Reading side-chain swaps in a nanobody against a DnaJ-like protein

The target is a DnaJ-like protein from Natrialbaceae, possibly a single domain of it, and the binder is a nanobody.

Target sequence: MSDENTEVTDHIAWPNSFPRTPPAERTSYPGGFQVTRSEAFQNVLEELATWDGITDVQLKSGAEHQTRNPNKPYANASAEDPGVVAYFTKDGEQMAAACDRWDNLRDNAQDLYHFLHETRMQEQ

Starting nanobody: QVQLQESGGGLVQAGGSLRLSCAASGSISSSYTMTWYRQAPGKQREWVATMSSTGILMYASSVEGRFTLSRDNAKNTVYLQMNSLKPEDTAVYYCNLRDIYGDYWGQGTQVTVSS

In silico complex, binder last:
């Protein structure tokens, strides 16, 4: 049952001014997104890479992230905190965007991707 | 047909607080973003903060930690709580809503922060 050898932590460095969704209010995304968790994280990273003026991208979550690819969690890593946060520099200013509305990492990452994509389209 | 009405602006001393409201009326889709911008005289319009219909937030670094977005879905209203106000926050604040049908703007509300 308990495993004291586990060093996995689901503590996210969440932006102080961003409220957290109460755990009881988190559900899965209606109908489900049609991507894997790895694809959802990749979509966020690719969106931010496409966005002119963005640098220093760090994509964080409550799951253990890969040593060789710190912006993505291991495929099988679990987390009690399903939130996803992107930190980045835009036009020289540090910024963050985060999603914890849903009860799993995939849905939060994919929703975050759609938000960033729509926001970039508005800027164009 | 979406109309936006900002309110809550005014004169406040530095260190004070104001809460701006952006009330939306008309046919709003279930998927939208609401954004606050501000513009001081002689300056370009500056993005302040955005909230999605699912609650995703993004703040400009100049206001992070001091300003907070929230919403009341029953009233179709988004709020910008502005704390620890500084003279450089002085501007006309505009709300914007974007959905699949269009990109809508309010008329603006003046915020003046005196030292």
């Amino acid at each position: 049952m308990s495993d004291e050898n586990t060093e996995v932590t689901d503590h996210i460095a969440w932006p102080n001014s961003f409220p957290r969704t109460p755990p009881a209010e988190r559900t899965s995304y209606p109908g489900g997104f049609q991507v894997t968790r790895s694809e959802a994280f990749q979509n966020v990273l690719e969106e931010l890479a496409t966005w002119d003026g963005i640098t220093d991208v760090q994509l964080k979550s409550g799951a253990e992230h890969q040593t060789r690819n710190p912006n993505k969690p291991y495929a099988n890593a679990s987390a009690e905190d399903p939130g996803v946060v992107a930190y980045f520099t835009k036009d020289g200013e540090q910024m963050a965007a985060a999603c914890d509305r849903w009860d799993n990492l995939r849905d939060n990452a994919q929703d975050l991707y759609h938000f960033l994509h729509e926001t970039r389209m508005q800027e164009q | 047909q979406v109309q936006l009405q900002e309110s809550g602006g005014g004169l406040v001393q530095a260190g004070g607080s104001l809460r701006l409201s952006c009330a939306a009326s008309g046919s709003i889709s279930s998927s939208y973003t609401m954004t606050w911008y501000r513009q001081a005289p002689g300056k370009q319009r500056e993005w302040v903060a955005t909230m999605s219909s699912t609650g995703i937030l993004m703040y400009a670094s100049s206001v992070e930690g001091r300003f907070t977005l929230s919403r009341d879905n029953a009233k179709n209203t988004v709020y910008l709580q502005m704390n620890s106000l500084k003279p450089e926050d002085t501007a006309v604040y505009y709300c914007n809503l974007r959905d699949i049908y269009g990109d809508y703007w309010g008329q603006g509300t003046q915020v003046t922060v005196s030292s």

The target's site combines a helical stretch from Asp111 to Glu123, strand residues between Phe88 and Cys99, and loop residues including Phe18, Pro19 and Trp102. Numbering runs sequentially along each chain, without an antibody scheme, and residues belong to the binder unless marked as the target's.

All structures and outcomes here are computed, not measured in a laboratory. Each candidate is made from the best design so far and compared with it.

Would S52A+L57T be expected to bind better or worse than the starting design?

Prediction: Much worse. In CDR2, Ser52 lies against target Phe115 and Leu57 against target Phe18. The swaps remove a hydroxyl and shrink a hydrophobic side chain, but no reliable pose emerges to show which matters.

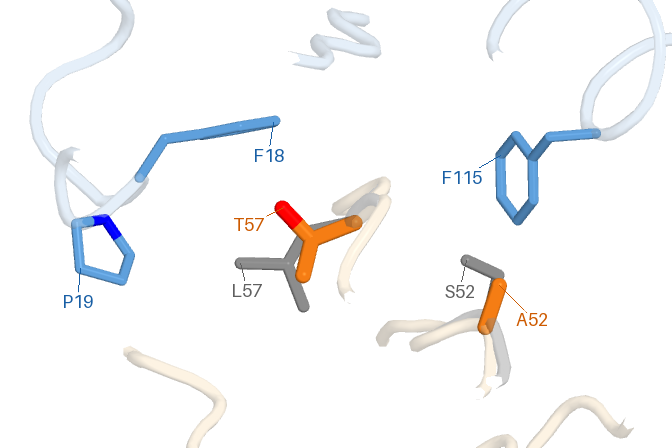
S52A+L57T near target Phe18, Pro19 and Phe115, with old side chains gray, new ones orange and target residues blue. In every panel, a dashed line is a polar contact in that particular model; the text counts only contacts that most of the models share.

What is the modelled verdict on M58W+R98Q: tighter, looser or the same?

Prediction: Far looser. Met58 nestles among target Trp51, Phe88, Met95, Phe115 and Thr119, while Arg98 in CDR3 forms a salt bridge with target Glu118. The candidate's placement is uncertain; crowding by tryptophan, the lost charge or both could be responsible.

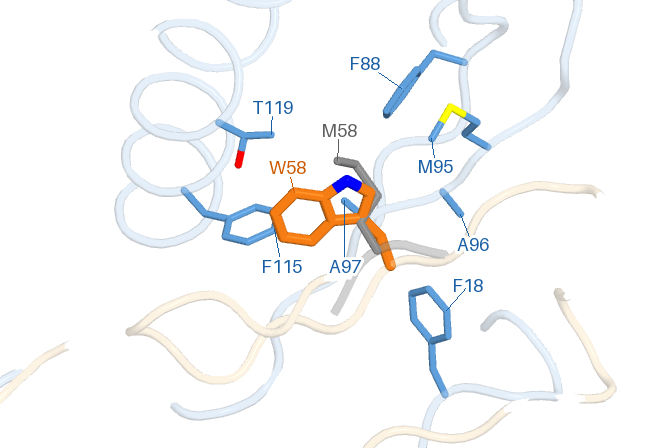
M58W overlaid on the earlier pose, with target Phe88, Met95 and Phe115.

If R98S were the only difference, would predicted binding stay the same?

Prediction: No, it falls sharply, leaving no dependable pose. Serine has neither arginine's charge for target Glu118 nor its reach toward target Gln122, and either may matter.

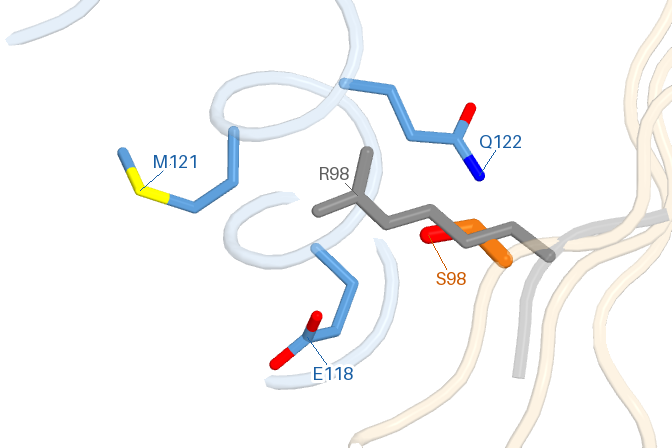
R98S with target Glu118 and Gln122.

Is L57V+Y59S predicted to strengthen or weaken binding?

Prediction: Strengthen it, and both swaps carry forward. Val57 keeps target Phe18, adds target Pro19 and makes a backbone hydrogen bond with target Ala98. Where Tyr59 only grazed target Met95, Ser59 meets target Phe18 and bonds backbone to backbone with target Ala96. Closer pairing with the strand may help, though neither swap is isolated. The gain comes despite losing Arg98's salt bridge.

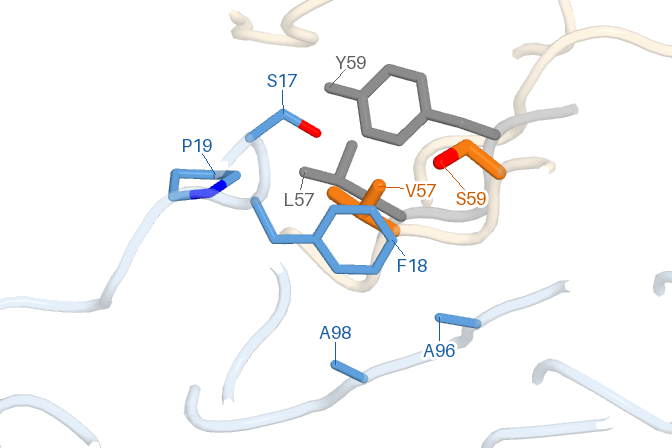
L57V+Y59S with target Phe18, Pro19, Ala96 and Ala98.

Is I56P+S59Y something I'd regret ordering, going by predicted binding?

Prediction: Probably; it gets far worse, with no trustworthy pose. Ile56 had rested on target Cys99, Asp111, Leu112 and Phe115, and Ser59 on target Phe18. Proline may distort CDR2, but the returning tyrosine confounds the test.

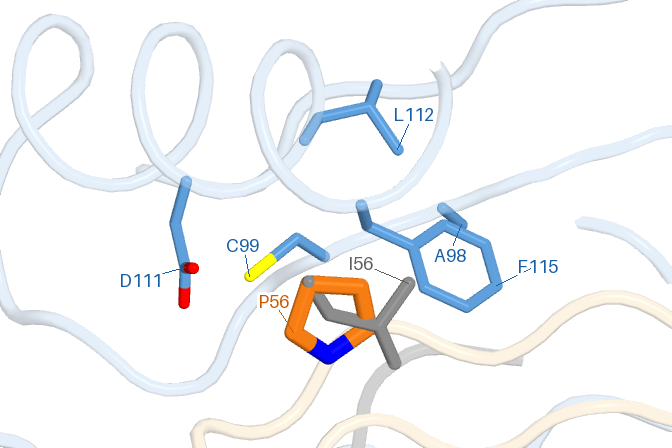
I56P with target Cys99, Asp111, Leu112 and Phe115.

Would M34L+S59Y be expected to bind better or worse?

Prediction: Better, and this becomes the best design so far. Position 34 in CDR1 has no steady target contact with either side chain. Tyr59 keeps target Phe18 but loses the backbone bond to target Ala96, Val57 loses its own to target Ala98, and Ser61 gains a hydrogen bond to target Glu93. Credit cannot be divided, but tyrosine's tolerance here points to proline as the previous candidate's problem.

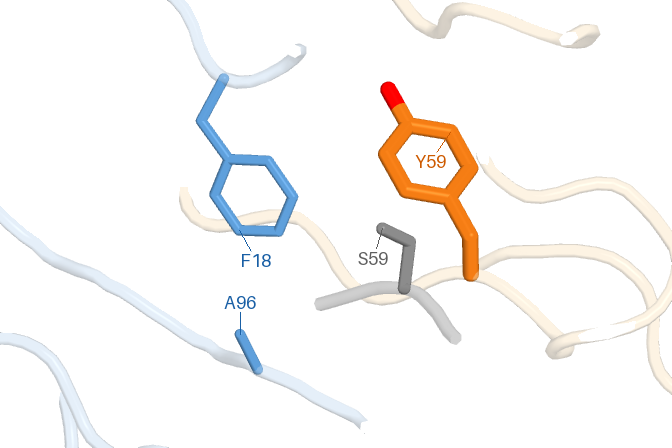
S59Y with target Phe18 and Ala96.

What is the modelled verdict on Y59H: tighter, looser or the same?

Prediction: Much looser. Histidine keeps target Phe18 and adds a hydrogen bond to target Ser17, and both backbone bonds to the strand return. Ser61 loses target Glu93 and Thr54 loses packing on target Asp111, but the contacts do not clearly explain so large a drop.

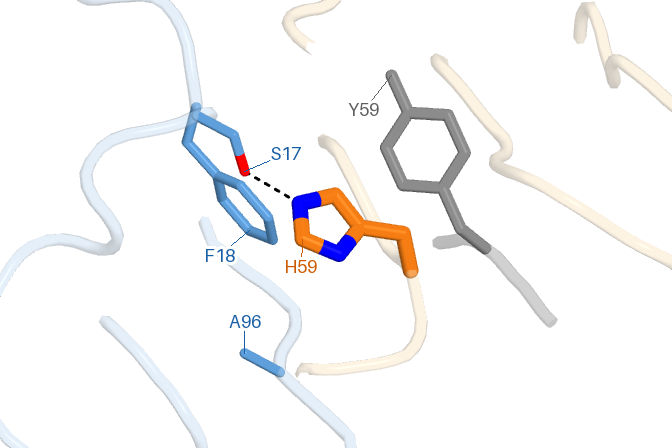
Y59H with target Ser17, Phe18 and Ala96.

If I56P+V57I were the only difference, would predicted binding stay the same?

Prediction: No, it drops steeply. Ile57 adds target Pro19 and a backbone bond to target Ala98, but Pro56 no longer reaches target Leu112. That lost hydrophobic contact is a plausible cause, although the swaps come together.

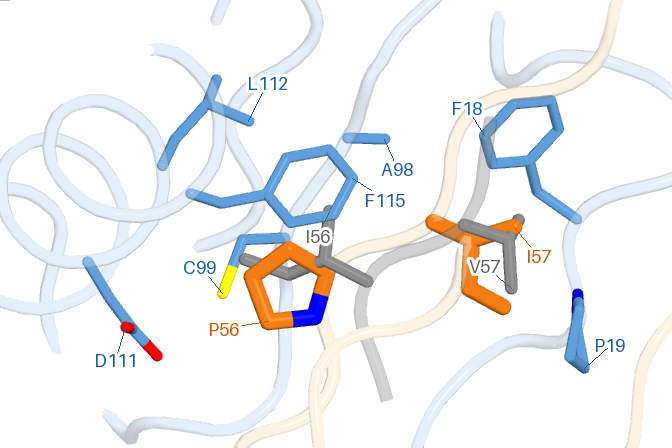
I56P+V57I with target Phe18, Pro19, Leu112 and Phe115.

Is S52P+V57K predicted to strengthen or weaken binding?

Prediction: Weaken it greatly, and the pose is unresolved. Proline constrains the backbone where Ser52 met target Phe115, and lysine brings charge where Val57 met target Phe18. Either could be costly.

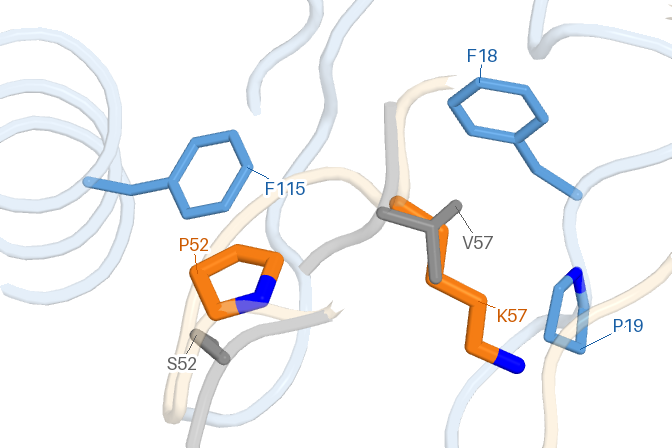
S52P+V57K overlaid on the earlier pose, with target Phe18, Pro19 and Phe115.

Is I56K something I'd regret ordering, going by predicted binding?

Prediction: Probably; it is far worse, with no convincing pose. Target Asp111 offers an opposite charge nearby, but Ile56 also sits against target Leu112 and Phe115, where burying lysine is likely expensive.

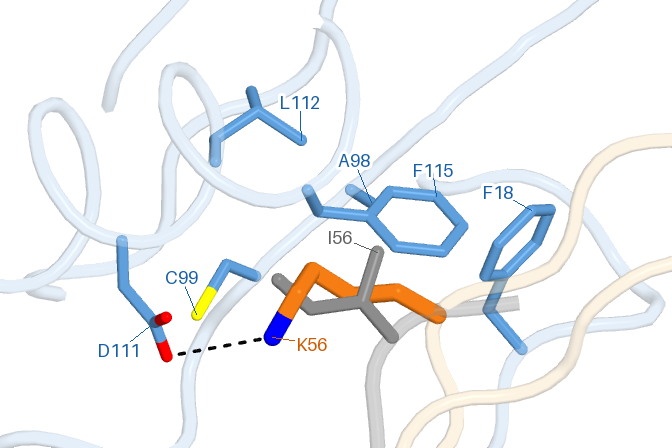
I56K with target Asp111, Leu112 and Phe115.

Would T50L+R98F be expected to bind better or worse?

Prediction: Much worse. Leu50 in CDR2 touches target Phe115 as threonine did, and Phe98 touches target Gln122 as arginine did. Both swaps remove polar groups, but the unchanged contacts leave the loss unexplained.

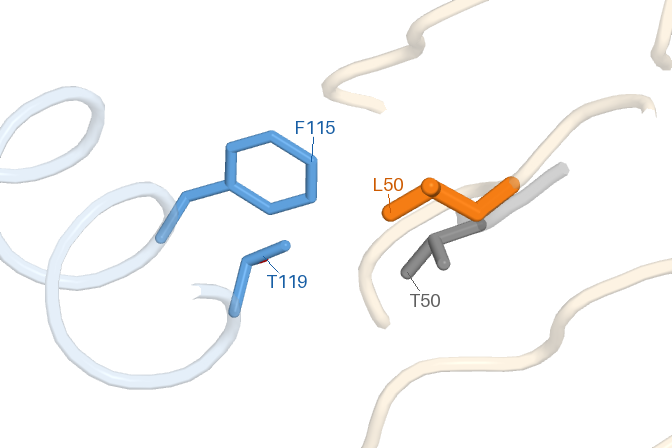
T50L with target Phe115 and Thr119.

What is the modelled verdict on T54R: tighter, looser or the same?

Prediction: Far looser, without a reliable pose. Thr54 in CDR2 lies against target Trp102 and hydrogen-bonds to target Asp111. Arginine may be too long for this spot, and target Arg101 could repel it.

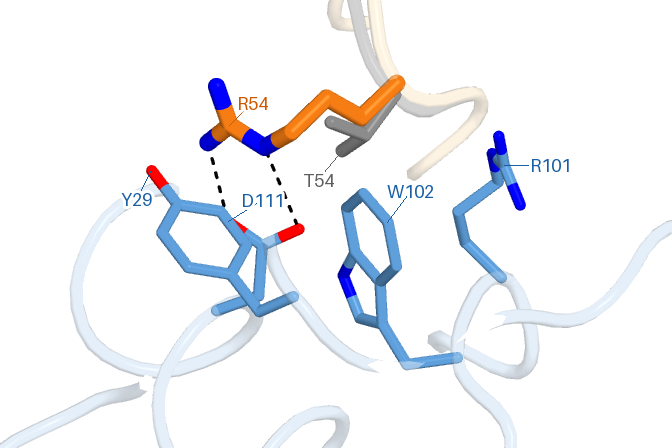
T54R with target Arg101, Trp102 and Asp111.

If V57M were the only difference, would predicted binding stay the same?

Prediction: No, it rises, and the swap is kept. Methionine reaches target Pro19 where valine met target Phe18. Framework Trp47 trades target Met95 for target Thr119 and Glu123, and Thr50 gains a hydrogen bond to target Gln122. The flexible side chain may let the nanobody settle against the helix.

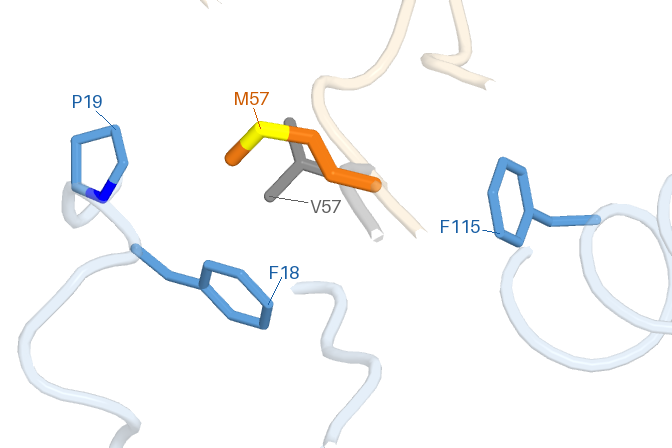
V57M with target Phe18, Pro19 and Phe115.

Is S52P predicted to strengthen or weaken binding?

Prediction: Weaken it greatly, with no settled pose. Proline alone is enough to do harm here, perhaps because CDR2 needs serine's hydroxyl or backbone freedom beside target Phe115.

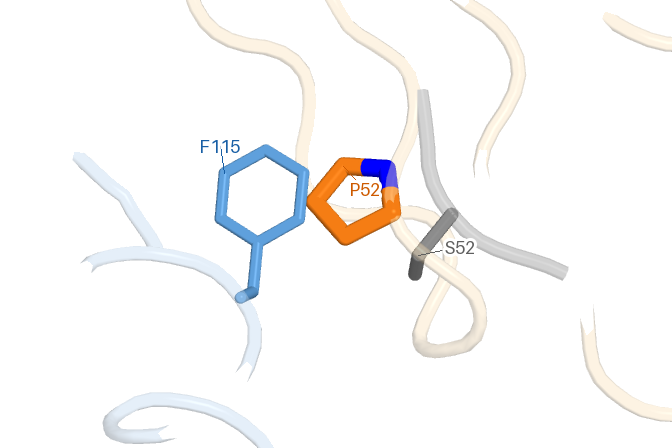
S52P overlaid on the earlier pose, with target Phe115.

Is T33Y something I'd regret ordering, going by predicted binding?

Prediction: No, it improves and is carried forward. Thr33 in CDR1 hydrogen-bonded to target Gln122, whereas tyrosine lies against target Phe115 and Glu118. Covering more of the helix with an aromatic ring apparently outweighs that bond.

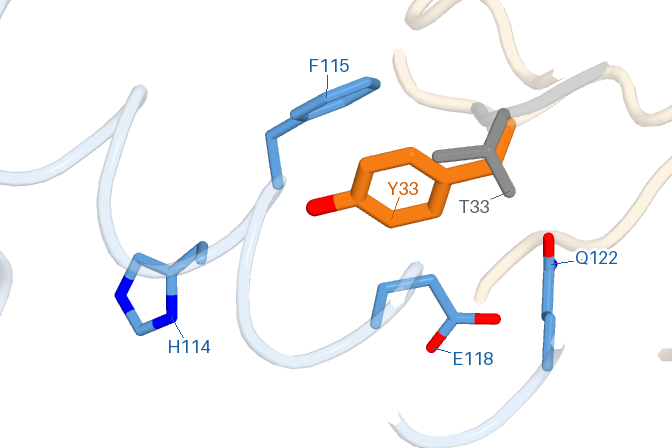
T33Y with target Phe115, Glu118 and Gln122.

Would Y33P+S52I be expected to bind better or worse?

Prediction: Much worse, and no pose is dependable. Both original side chains touched target Phe115. Losing the aromatic ring, crowding position 52 or both may spoil the fit.

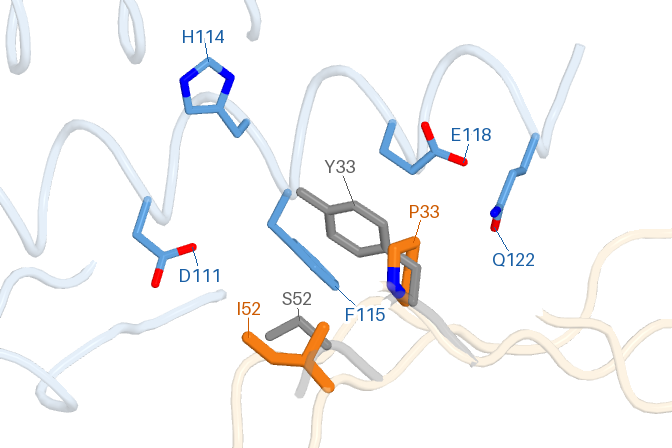
Y33P+S52I overlaid on the earlier pose, with target Phe115 and Glu118.

What is the modelled verdict on S52T+Y59W: tighter, looser or the same?

Prediction: Far looser. Thr52 keeps target Phe115. Tyr59 only brushed target Met95, while Trp59 meets target Ser17 and Phe18 and makes a backbone bond to target Ala96. The pose shifts, Thr35 and Trp47 leave target Gln122, and Glu46 approaches the like-charged target Glu93. These changes may outweigh the new contacts.

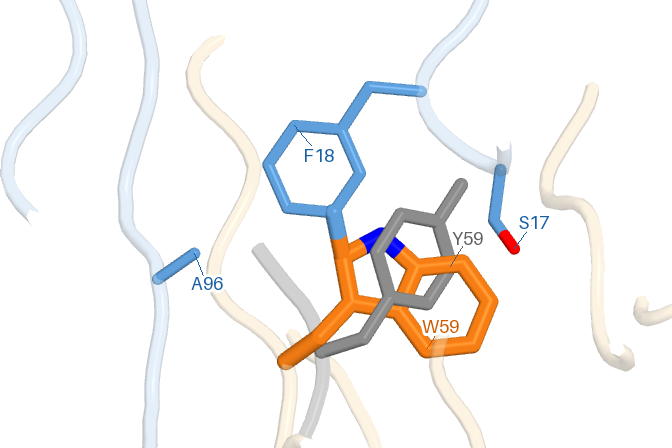
Y59W with target Ser17, Phe18 and Ala96, the old binder overlaid on the new pose.

If T50S+Y59R were the only difference, would predicted binding stay the same?

Prediction: No, it falls sharply. Ser50 scarcely reaches target Phe115 and lacks threonine's bond to target Gln122. Arg59 gains target Phe18 and the backbone bond to target Ala96, while Trp47 loses target Gln122 and Glu123. Again, helix contacts seem to be traded unfavorably for strand contacts.

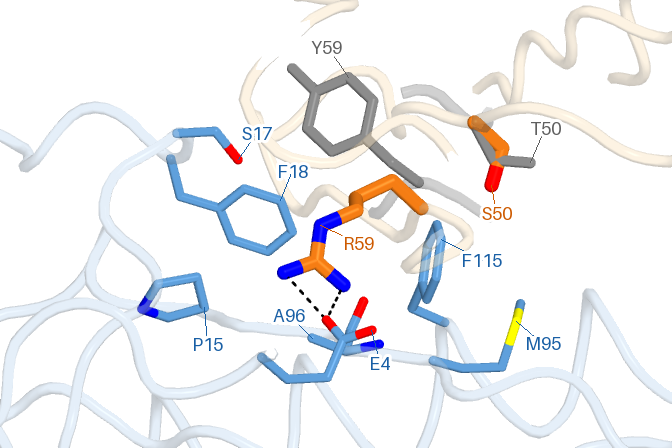
T50S+Y59R with target Phe18, Ala96 and Phe115, the old binder overlaid on the new pose.

Is I56L predicted to strengthen or weaken binding?

Prediction: Weaken it greatly. Leucine keeps most of isoleucine's neighbors but loses target Ala98. Thr35 and Thr50 lose their hydrogen bonds to target Gln122, though Tyr37 picks up that partner. Shape appears to matter here as well as hydrophobicity.

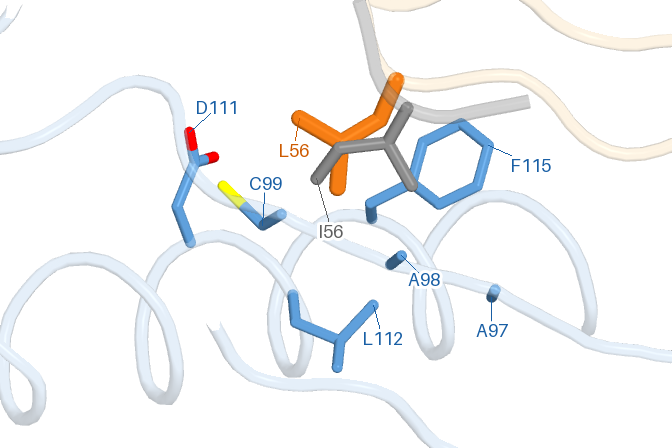
I56L with target Ala98, Cys99, Leu112 and Phe115.

The best design overall differs from the start by T33Y+M34L+L57M. It is predicted to bind far better, and its interface is modelled with confidence.

Final nanobody: QVQLQESGGGLVQAGGSLRLSCAASGSISSSYYLTWYRQAPGKQREWVATMSSTGIMMYASSVEGRFTLSRDNAKNTVYLQMNSLKPEDTAVYYCNLRDIYGDYWGQGTQVTVSS

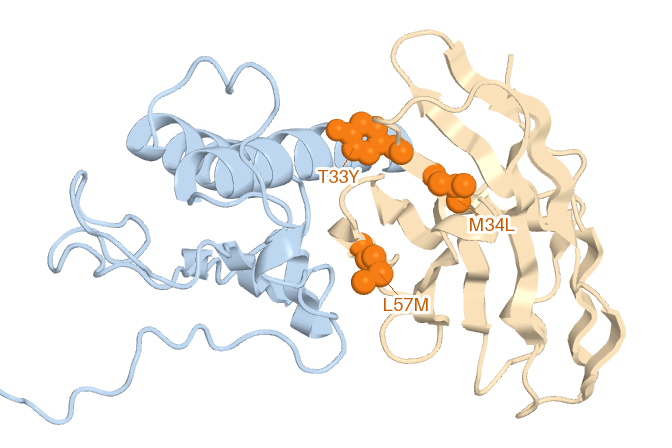
The final complex, with the target pale blue, the binder pale orange and side chains changed from the start as orange spheres.

The predictions favor a binder that surrounds target Phe115, here with Tyr33, Thr50, Ser52, Ile56 and Met58. They favor an aromatic ring at 33, isoleucine's particular shape at 56 and flexible, hydrophobic methionine at 57 beside target Phe18 and Pro19. Small, polar Thr54 suits target Asp111, and Arg98 suits target Glu118. Thr35, Trp47 and Thr50 hold the helix around target Gln122, although Thr50, like Met58 and Leu34, is never tested alone.

The predictions disfavor proline at 52, lysine or leucine at 56, arginine at 54, histidine at 59 and serine at 98. Proline at 56 also fares badly in both its pairings. Extra backbone bonds to the target's strand appear in improved and worsened candidates alike, so they are a poor reason to give up contact with the helix.